Engineer: How does a small binder hold a mostly helical surface where greasy side chains sit among acidic and basic ones? The target is a DUF3791 domain-containing protein from Bacteroidales, and the binder is an 81-residue minibinder.

Target sequence: MKITKRQLDFIINSDVEELVSMLQKKCQMPLAAAFDHVYNSKTYQSLLNVRTGLYLQSPEYIYPYLKEELKQLDAIGL
Starting binder: GLSEERMEEIMKALQKAAEERKKELGTDDEVDVAVKQMAKGKIKLFVAIGKPLREILVLKSEVENKSDEELVEFFKALLRQ

The predicted pose of the binder on its target:
């Protein structure tokens, strides 16, 4: 399915809000830190890349990718 | 969750309902719609007629077994709210 830039923007903005909320609730992450984590994540770059198809998935499907990135950052002391 | 094909059918029905709503409003504004699966058996609808974006949550059960014609009527009713 082809998606317009405007359609993709609707979806991604909604996903970021949901993912930030999930980080706050499930990881007790402060709001600014949650936004920072999402926007600097490989997961966010995959959302922007329509060839991955990740933008089609629910926020609940996407969230584990962000959680795994947190685990990896913790494992290397970042 | 619903198949990618079913989600496309839902999006097309939403597009048609939004175009009909645009006619009712008497505007030349551009129609843009999108749909996305959400957690807990929900579907998020995105509708813009012009600049204001509406985000509407519906249940998967409310859409999954509707025909194309039933979907358009369902979405038209939602957009009139």
């Amino acid at each position: 399915m082809k998606i317009t830039k405007r359609q993709l923007d609707f979806i991604i903005n909604s996903d970021v809000e949901e993912l930030v909320s999930m980080l706050q609730k499930k990881c007790q992450m402060p709001l600014a830190a949650a936004f920072d984590h999402v926007y600097n994540s490989k997961t966010y770059q995959s959302l922007l890349n329509v060839r991955t198809g990740l933008y089609l998935q629910s926020p609940e499907y996407i969230y584990p990718y962000l959680k795994e990135e947190l685990k990896q950052l913790d494992a290397i002391g970042l | 969750g619903l198949s990618e094909e079913r989600m496309e059918e839902i999006m097309k029905a939403l597009q048609k309902a939004a175009e009909e709503r645009k006619k009712e409003l008497g505007t030349d504004d551009e129609v843009d719609v999108a749909v996305k699966q959400m957690a807990k058996g929900k579907i998020k609808l995105f509708v813009a007629i012009g600049k204001p974006l509406r985000e509407i949550l519906v249940l998967k059960s409310e859409v999954e077994n509707k025909s194309d014609e039933e979907l358009v009527e369902f979405f038209k009713a939602l957009l009139r709210q």

Analyst: Every structure and outcome we discuss is a structure model's prediction; no assay has measured any of it. In the starting pose, binder strand 1 runs from Asp32, near target Arg6, to Ala39, near target Glu60. Lys36 pairs with target Asp15, while on strand 2 Phe46 covers target Phe10, Ile11 and Ser14.

Engineer: The first candidate carries Phe46→Trp on strand 2 and Glu55→Ile in a loop. Phe46 has the contacts you describe, and Glu55 only grazes target Ser14. Does a larger aromatic help?

Analyst: The modelled interaction gets much weaker, and the binder no longer has a reliable placement. Trp may be too large for the space Phe fills, though Ile55 could share the blame. The start remains the running best.

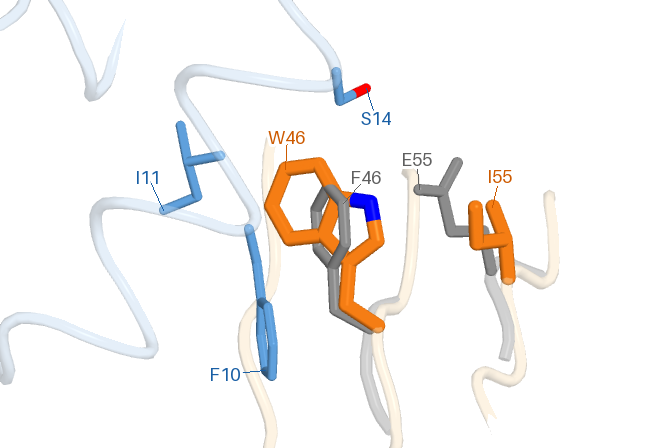
Phe46→Trp and Glu55→Ile, laid onto the earlier pose, with the old side chains gray, the new ones orange, and target Phe10, Ile11 and Ser14 blue. Each close-up shows one of several predicted models, with close polar atoms joined by dashes; only those that persist from model to model count as bonds in the text.

Engineer: Now three edits: Glu8→Phe on helix 1, Asp32→Trp on strand 1 and Gly50→Trp in a loop. Glu8 brushes target Met1, Asp32 packs against Arg6 and Phe10 and forms a salt bridge with Arg6, and Gly50's backbone hydrogen-bonds to Arg6.

Analyst: Together they are expected to hurt badly; no dependable pose survives. Trp32 lacks the negative charge that pairs with Arg6, a likely part of the loss, but the edits aren't separated. None is kept.

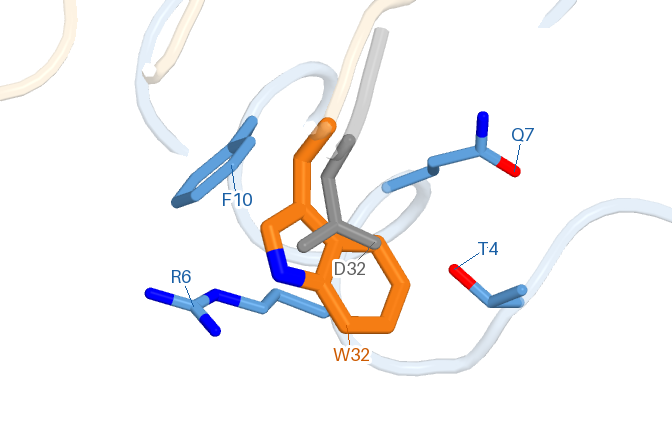
Asp32→Trp, with target Thr4, Arg6, Gln7 and Phe10.

Engineer: What about Glu30→Gln and Leu53→Phe, both in loops, with Met38→Ile on strand 1? Glu30 has no lasting target contact, Met38 lies against target Glu18 and Pro59, and Leu53 against Phe10.

Analyst: This candidate is also predicted to be much weaker, with its placement lost. All three swaps are modest, and the contacts don't show which one does the damage. The running best is unchanged.

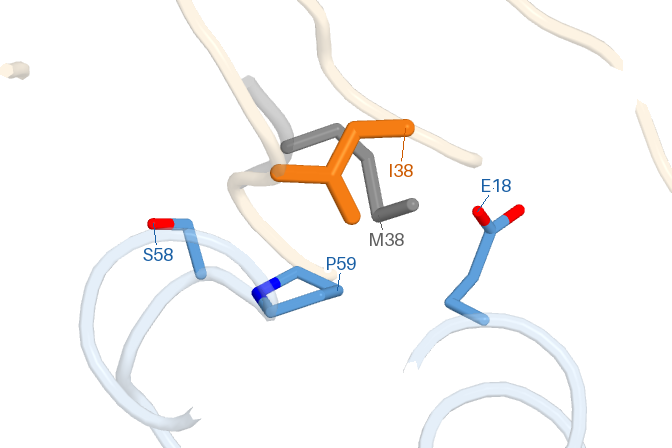
Met38→Ile, laid onto the earlier pose, with target Glu18, Ser58 and Pro59.

Engineer: Next, Ala34→Thr on strand 1 and Leu59→Ser on strand 3. Ala34 packs against target Gln7 and Ile11; Leu59 makes no steady contact with the target.

Analyst: Here the modelled interaction gets stronger, and both edits carry forward. Thr34 touches the same two residues and Ser59 still touches none, so the listed contacts don't explain the gain.

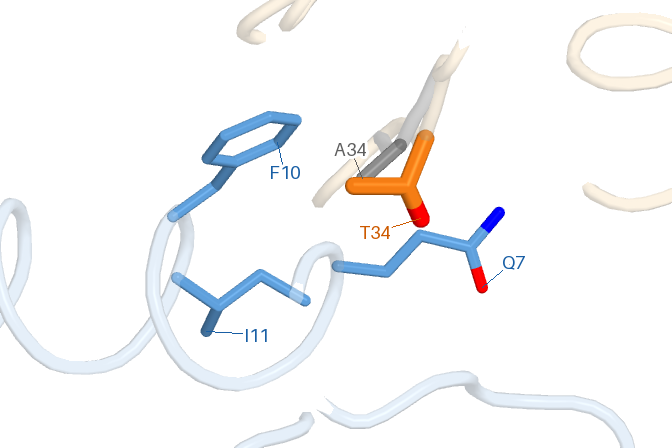
Ala34→Thr, with target Gln7, Phe10 and Ile11.

Engineer: On that new running best, try Lys36→Arg and Phe46→Tyr. Lys36 packs on target Ile11, forms a salt bridge with Asp15, and hydrogen-bonds to the backbone of Tyr55 and Gln57. Phe46 still covers Phe10, Ile11 and Ser14. Both edits look conservative.

Analyst: Even so, the pair is expected to hurt a great deal, and the pose becomes unreliable. Arg keeps the positive charge but is bulkier, and Tyr adds a polar group where Phe meets greasy neighbours. Either could be the problem. Both are dropped.

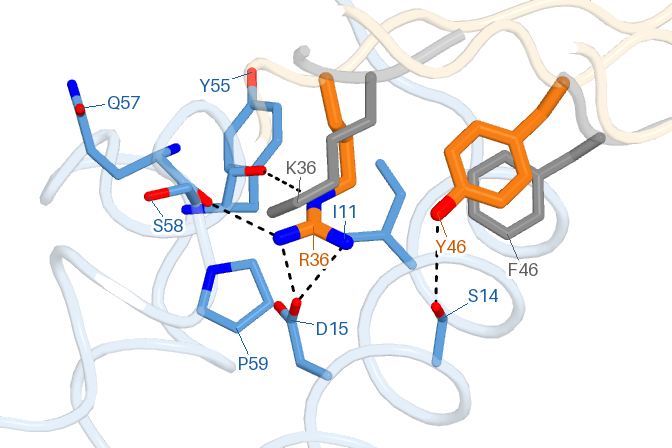
Lys36→Arg and Phe46→Tyr, with target residues including Ile11, Ser14, Asp15, Tyr55 and Gln57.

Engineer: Consider Asp32→Glu and Gln37→Pro on strand 1, plus Glu55→Lys in the loop. Asp32 has its salt bridge to Arg6, Gln37 barely reaches target Ser58, and Glu55 grazes Ser14.

Analyst: The modelled interaction gets weaker, though the pose holds. Glu32 swaps the salt bridge for a hydrogen bond to target Thr4, Pro37 lightly meets Leu56 and Ser58, and Lys55 forms a salt bridge with target Glu17. That new ion pair evidently isn't enough to lift the candidate. The running best stays.

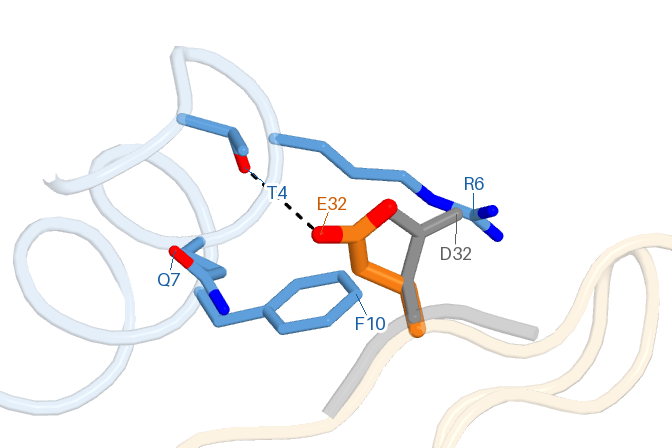
Asp32→Glu, with target Thr4, Arg6, Gln7 and Phe10.

Engineer: Then take Glu55→Lys alone, replacing that light touch on Ser14.

Analyst: By itself it is predicted to weaken binding severely, with no trustworthy pose. This isolates the edit: Lys55 is unfavorable here. The contacts don't say why, since acidic target residues nearby might be thought to welcome it. Glu55 stays.

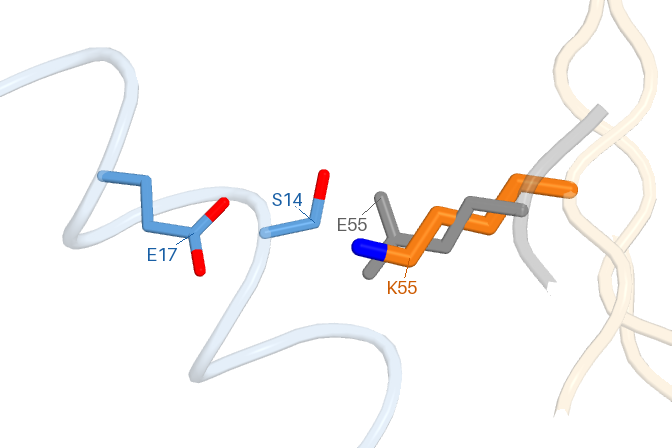
Glu55→Lys, with target Ser14 and Glu17.

Engineer: Suppose Asp32→Glu and Gln37→Pro return, now with Val47→Pro on strand 2. Val47 has no steady target contact; the other two start from the contacts already given.

Analyst: The modelled interaction becomes far stronger, and all three edits carry forward. Glu32 hydrogen-bonds to Thr4's side chain and backbone, in place of the Arg6 salt bridge. Pro37 grazes Leu56 and Ser58, while Pro47 touches nothing on the target. Elsewhere, Thr34 gains a hydrogen bond to Gln7, and Phe46's backbone takes over the one Val33's backbone made to Gln7. Glu's extra length plausibly helps it reach Thr4, but the three edits share the credit.

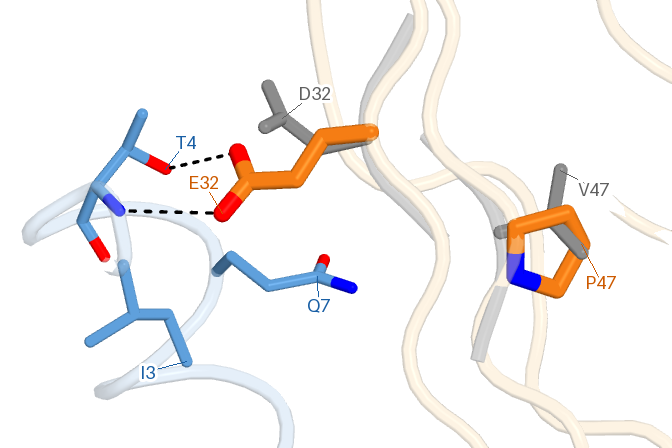
Asp32→Glu and Val47→Pro, the old binder laid onto the new pose, with target Ile3, Thr4 and Gln7.

Engineer: From there, Lys36→Leu, Lys44→Arg and Gly50→Ala. Lys36 keeps its salt bridge and backbone hydrogen bonds and now packs on Leu56. Lys44, on strand 2, hydrogen-bonds to Ser14 and pairs with target Glu18. Gly50's backbone still bonds to Arg6.

Analyst: This combination is expected to hurt severely, leaving no settled pose. Leu36 cannot pair with Asp15, a probable contributor, but the other edits could matter too. All three are set aside.

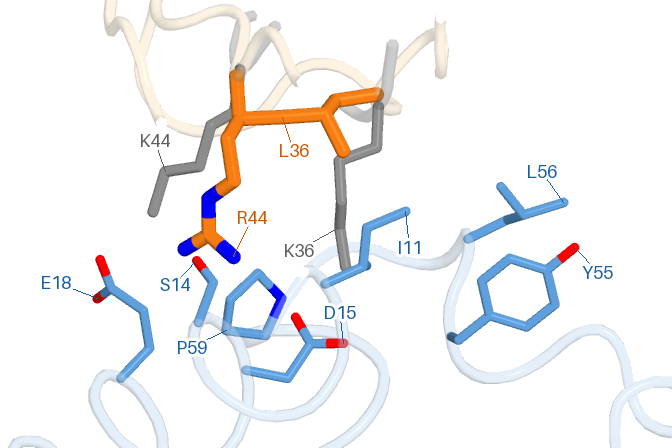
Lys36→Leu and Lys44→Arg, laid onto the earlier pose, with target residues including Ser14, Asp15, Glu18 and Tyr55.

Engineer: Does the charge matter in Glu32→Gln and Glu55→Met? Glu32 has its Thr4 hydrogen bonds and packs on Thr4 and Gln7; Glu55 now hydrogen-bonds to Ser14.

Analyst: The prediction drops sharply and the placement dissolves. Met55 cannot replace a side-chain hydrogen bond to Ser14, which may explain part of it. Whether Gln32 is harmful on its own stays open. Neither edit is kept.

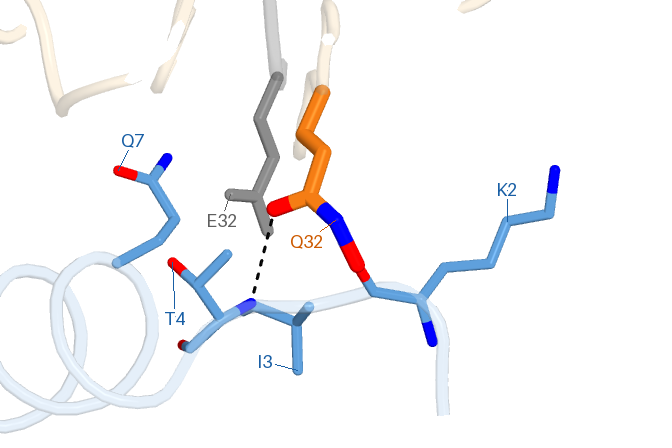
Glu32→Gln, with target Lys2, Ile3, Thr4 and Gln7.

Engineer: Now Pro37→Gln, restoring the original residue, with Lys60→Pro in a loop. Pro37 lightly touches Leu56 and Ser58; Lys60 has no steady target contact.

Analyst: The modelled interaction weakens, but less drastically. Gln37 still grazes Ser58 and no longer Leu56, which fits a polar side chain suiting that greasy neighbour less well. Pro60, still without a target contact, may also contribute. Pro37 and Lys60 remain.

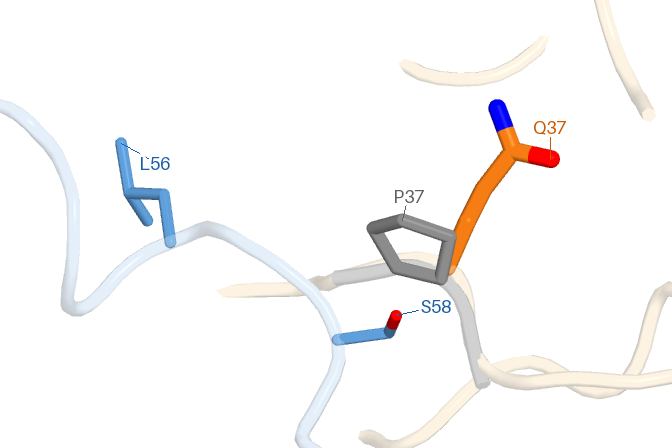
Pro37→Gln, with target Leu56 and Ser58.

Engineer: Next, Ala39→Asn at the end of strand 1 and Phe46→Lys. Ala39 packs on target Glu60; Phe46 covers Phe10, Ile11 and Ser14, with its backbone bonded to Gln7.

Analyst: The pair is predicted to be much worse, although a shifted pose remains. Asn39 gains hydrogen bonds to Glu18 and to Glu60's backbone, yet Lys46 keeps only Phe10. Losing greasy cover over Ile11 likely outweighs the added polar contacts. The running best stands.

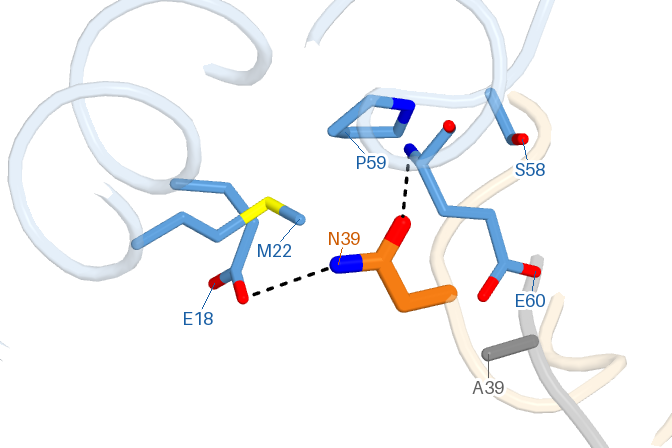
Ala39→Asn, with target Glu18, Met22, Ser58, Pro59 and Glu60.

Engineer: And Met38→His alone, where Met38 packs on Glu18 and Pro59?

Analyst: That is expected to help, a clear gain, and His38 carries forward. It contacts the same two residues, while Pro37 settles more firmly on Ser58. A more polar ring may suit acidic Glu18 better. With a single edit, the gain belongs to His38.

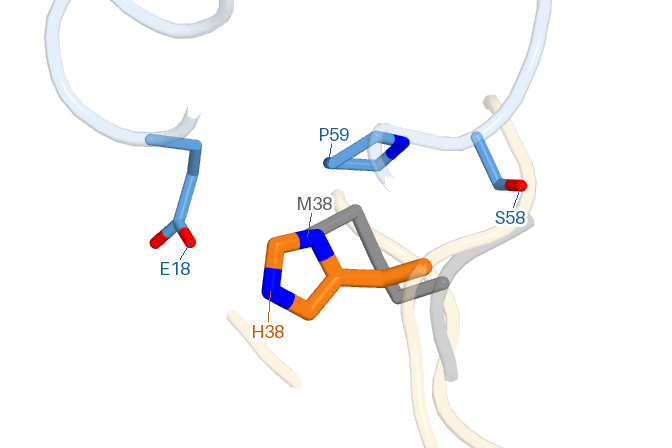
Met38→His, with target Glu18, Ser58 and Pro59.

Engineer: With His38 in place, try Lys36→Ala and, on strand 2, Ala48→His. Lys36 has its Asp15 salt bridge, backbone hydrogen bonds and Leu56 packing; Ala48 barely meets Gln7.

Analyst: The modelled interaction gets much weaker, again without a credible pose. Ala36 is too short and uncharged to replace Lys36's contacts, a likely cause, though His48 is not ruled out. Both edits are rejected.

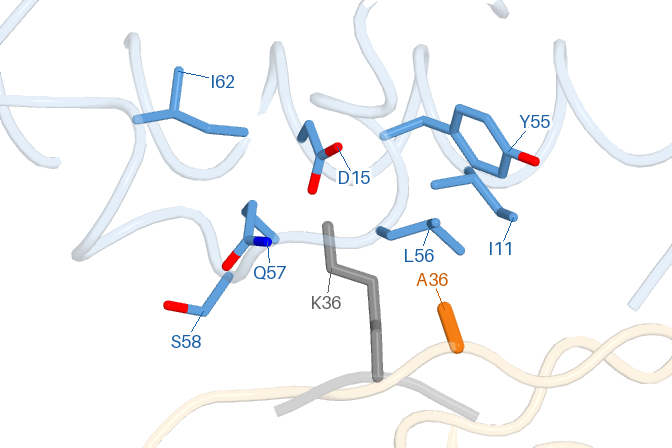
Lys36→Ala, with target residues including Ile11, Asp15, Tyr55, Leu56 and Gln57.

Engineer: What of two loop edits, Gly50→Lys and Pro52→Met? Gly50's backbone hydrogen-bonds to Arg6, and Pro52 packs on Arg6 and Phe10.

Analyst: They are expected to hurt strongly, and the pose is lost. Lys50 puts a positive charge near Arg6, which may repel it; Met52's share is unknown. Gly50 and Pro52 stay.

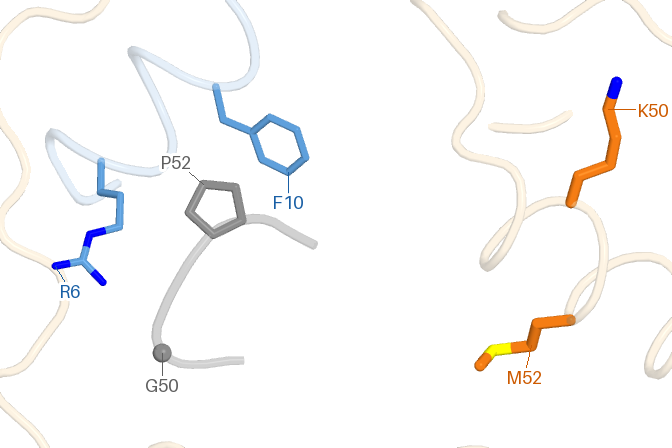
Pro52→Met and Gly50→Lys, laid onto the earlier pose, with target Arg6 and Phe10.

Engineer: Finally for these two strand positions, Lys36→Arg and Phe46→Trp together, plus Arg54→Asn in the loop. Lys36 and Phe46 keep their established contacts, and Arg54 scarcely touches Phe10.

Analyst: The prediction is far weaker, with no stable placement. Bulk at both strand positions is a reasonable suspect, but the edits can't be separated. The running best is unchanged.

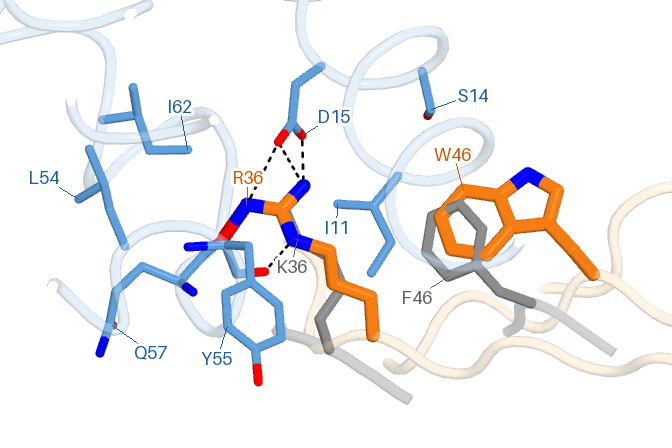
Lys36→Arg and Phe46→Trp, with target residues including Ile11, Ser14, Asp15, Tyr55 and Gln57.

Engineer: So which design stands at the end?

Analyst: The one completed by Met38→His, which also carries Asp32→Glu, Ala34→Thr, Gln37→Pro, Val47→Pro and Leu59→Ser. It is predicted to bind far better than the start.

Overall best binder: GLSEERMEEIMKALQKAAEERKKELGTDDEVEVTVKPHAKGKIKLFPAIGKPLREILVSKSEVENKSDEELVEFFKALLRQ

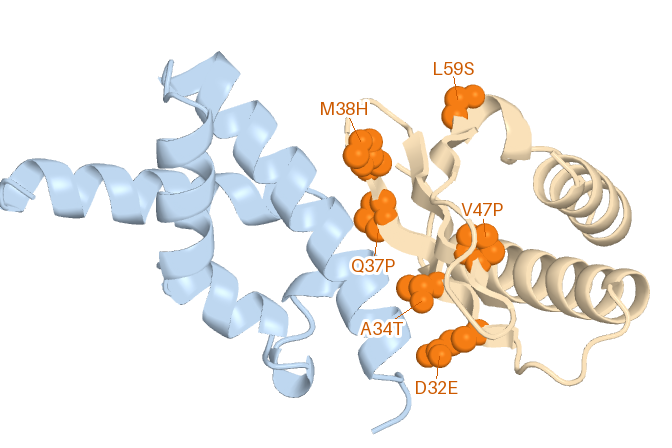
The whole final complex, target pale blue and binder pale orange, with side chains that differ from the start as orange spheres.

Engineer: What does this target want from a binder?

Analyst: The predictions favor a long, positively charged Lys36 for Asp15 and the backbone of Tyr55 and Gln57; Leu, Ala and even Arg all appear in failing combinations. They favor Phe46 over Phe10 and Ile11, where Trp, Tyr and Lys also fail in company. Lys44 serves Ser14 and Glu18. At position 32, an acidic side chain looks best, with Glu reaching Thr4, and Thr34 sits well by Gln7. Pro37 seems to suit Leu56 and Ser58, though it was never tested alone. The firmest lessons come from single edits: choose His38 beside Glu18 and Pro59, and avoid Lys55, where Glu can bond to Ser14. Keep Gly50 and Pro52 near Arg6, since every replacement tried there accompanies a large predicted loss, though always alongside other edits.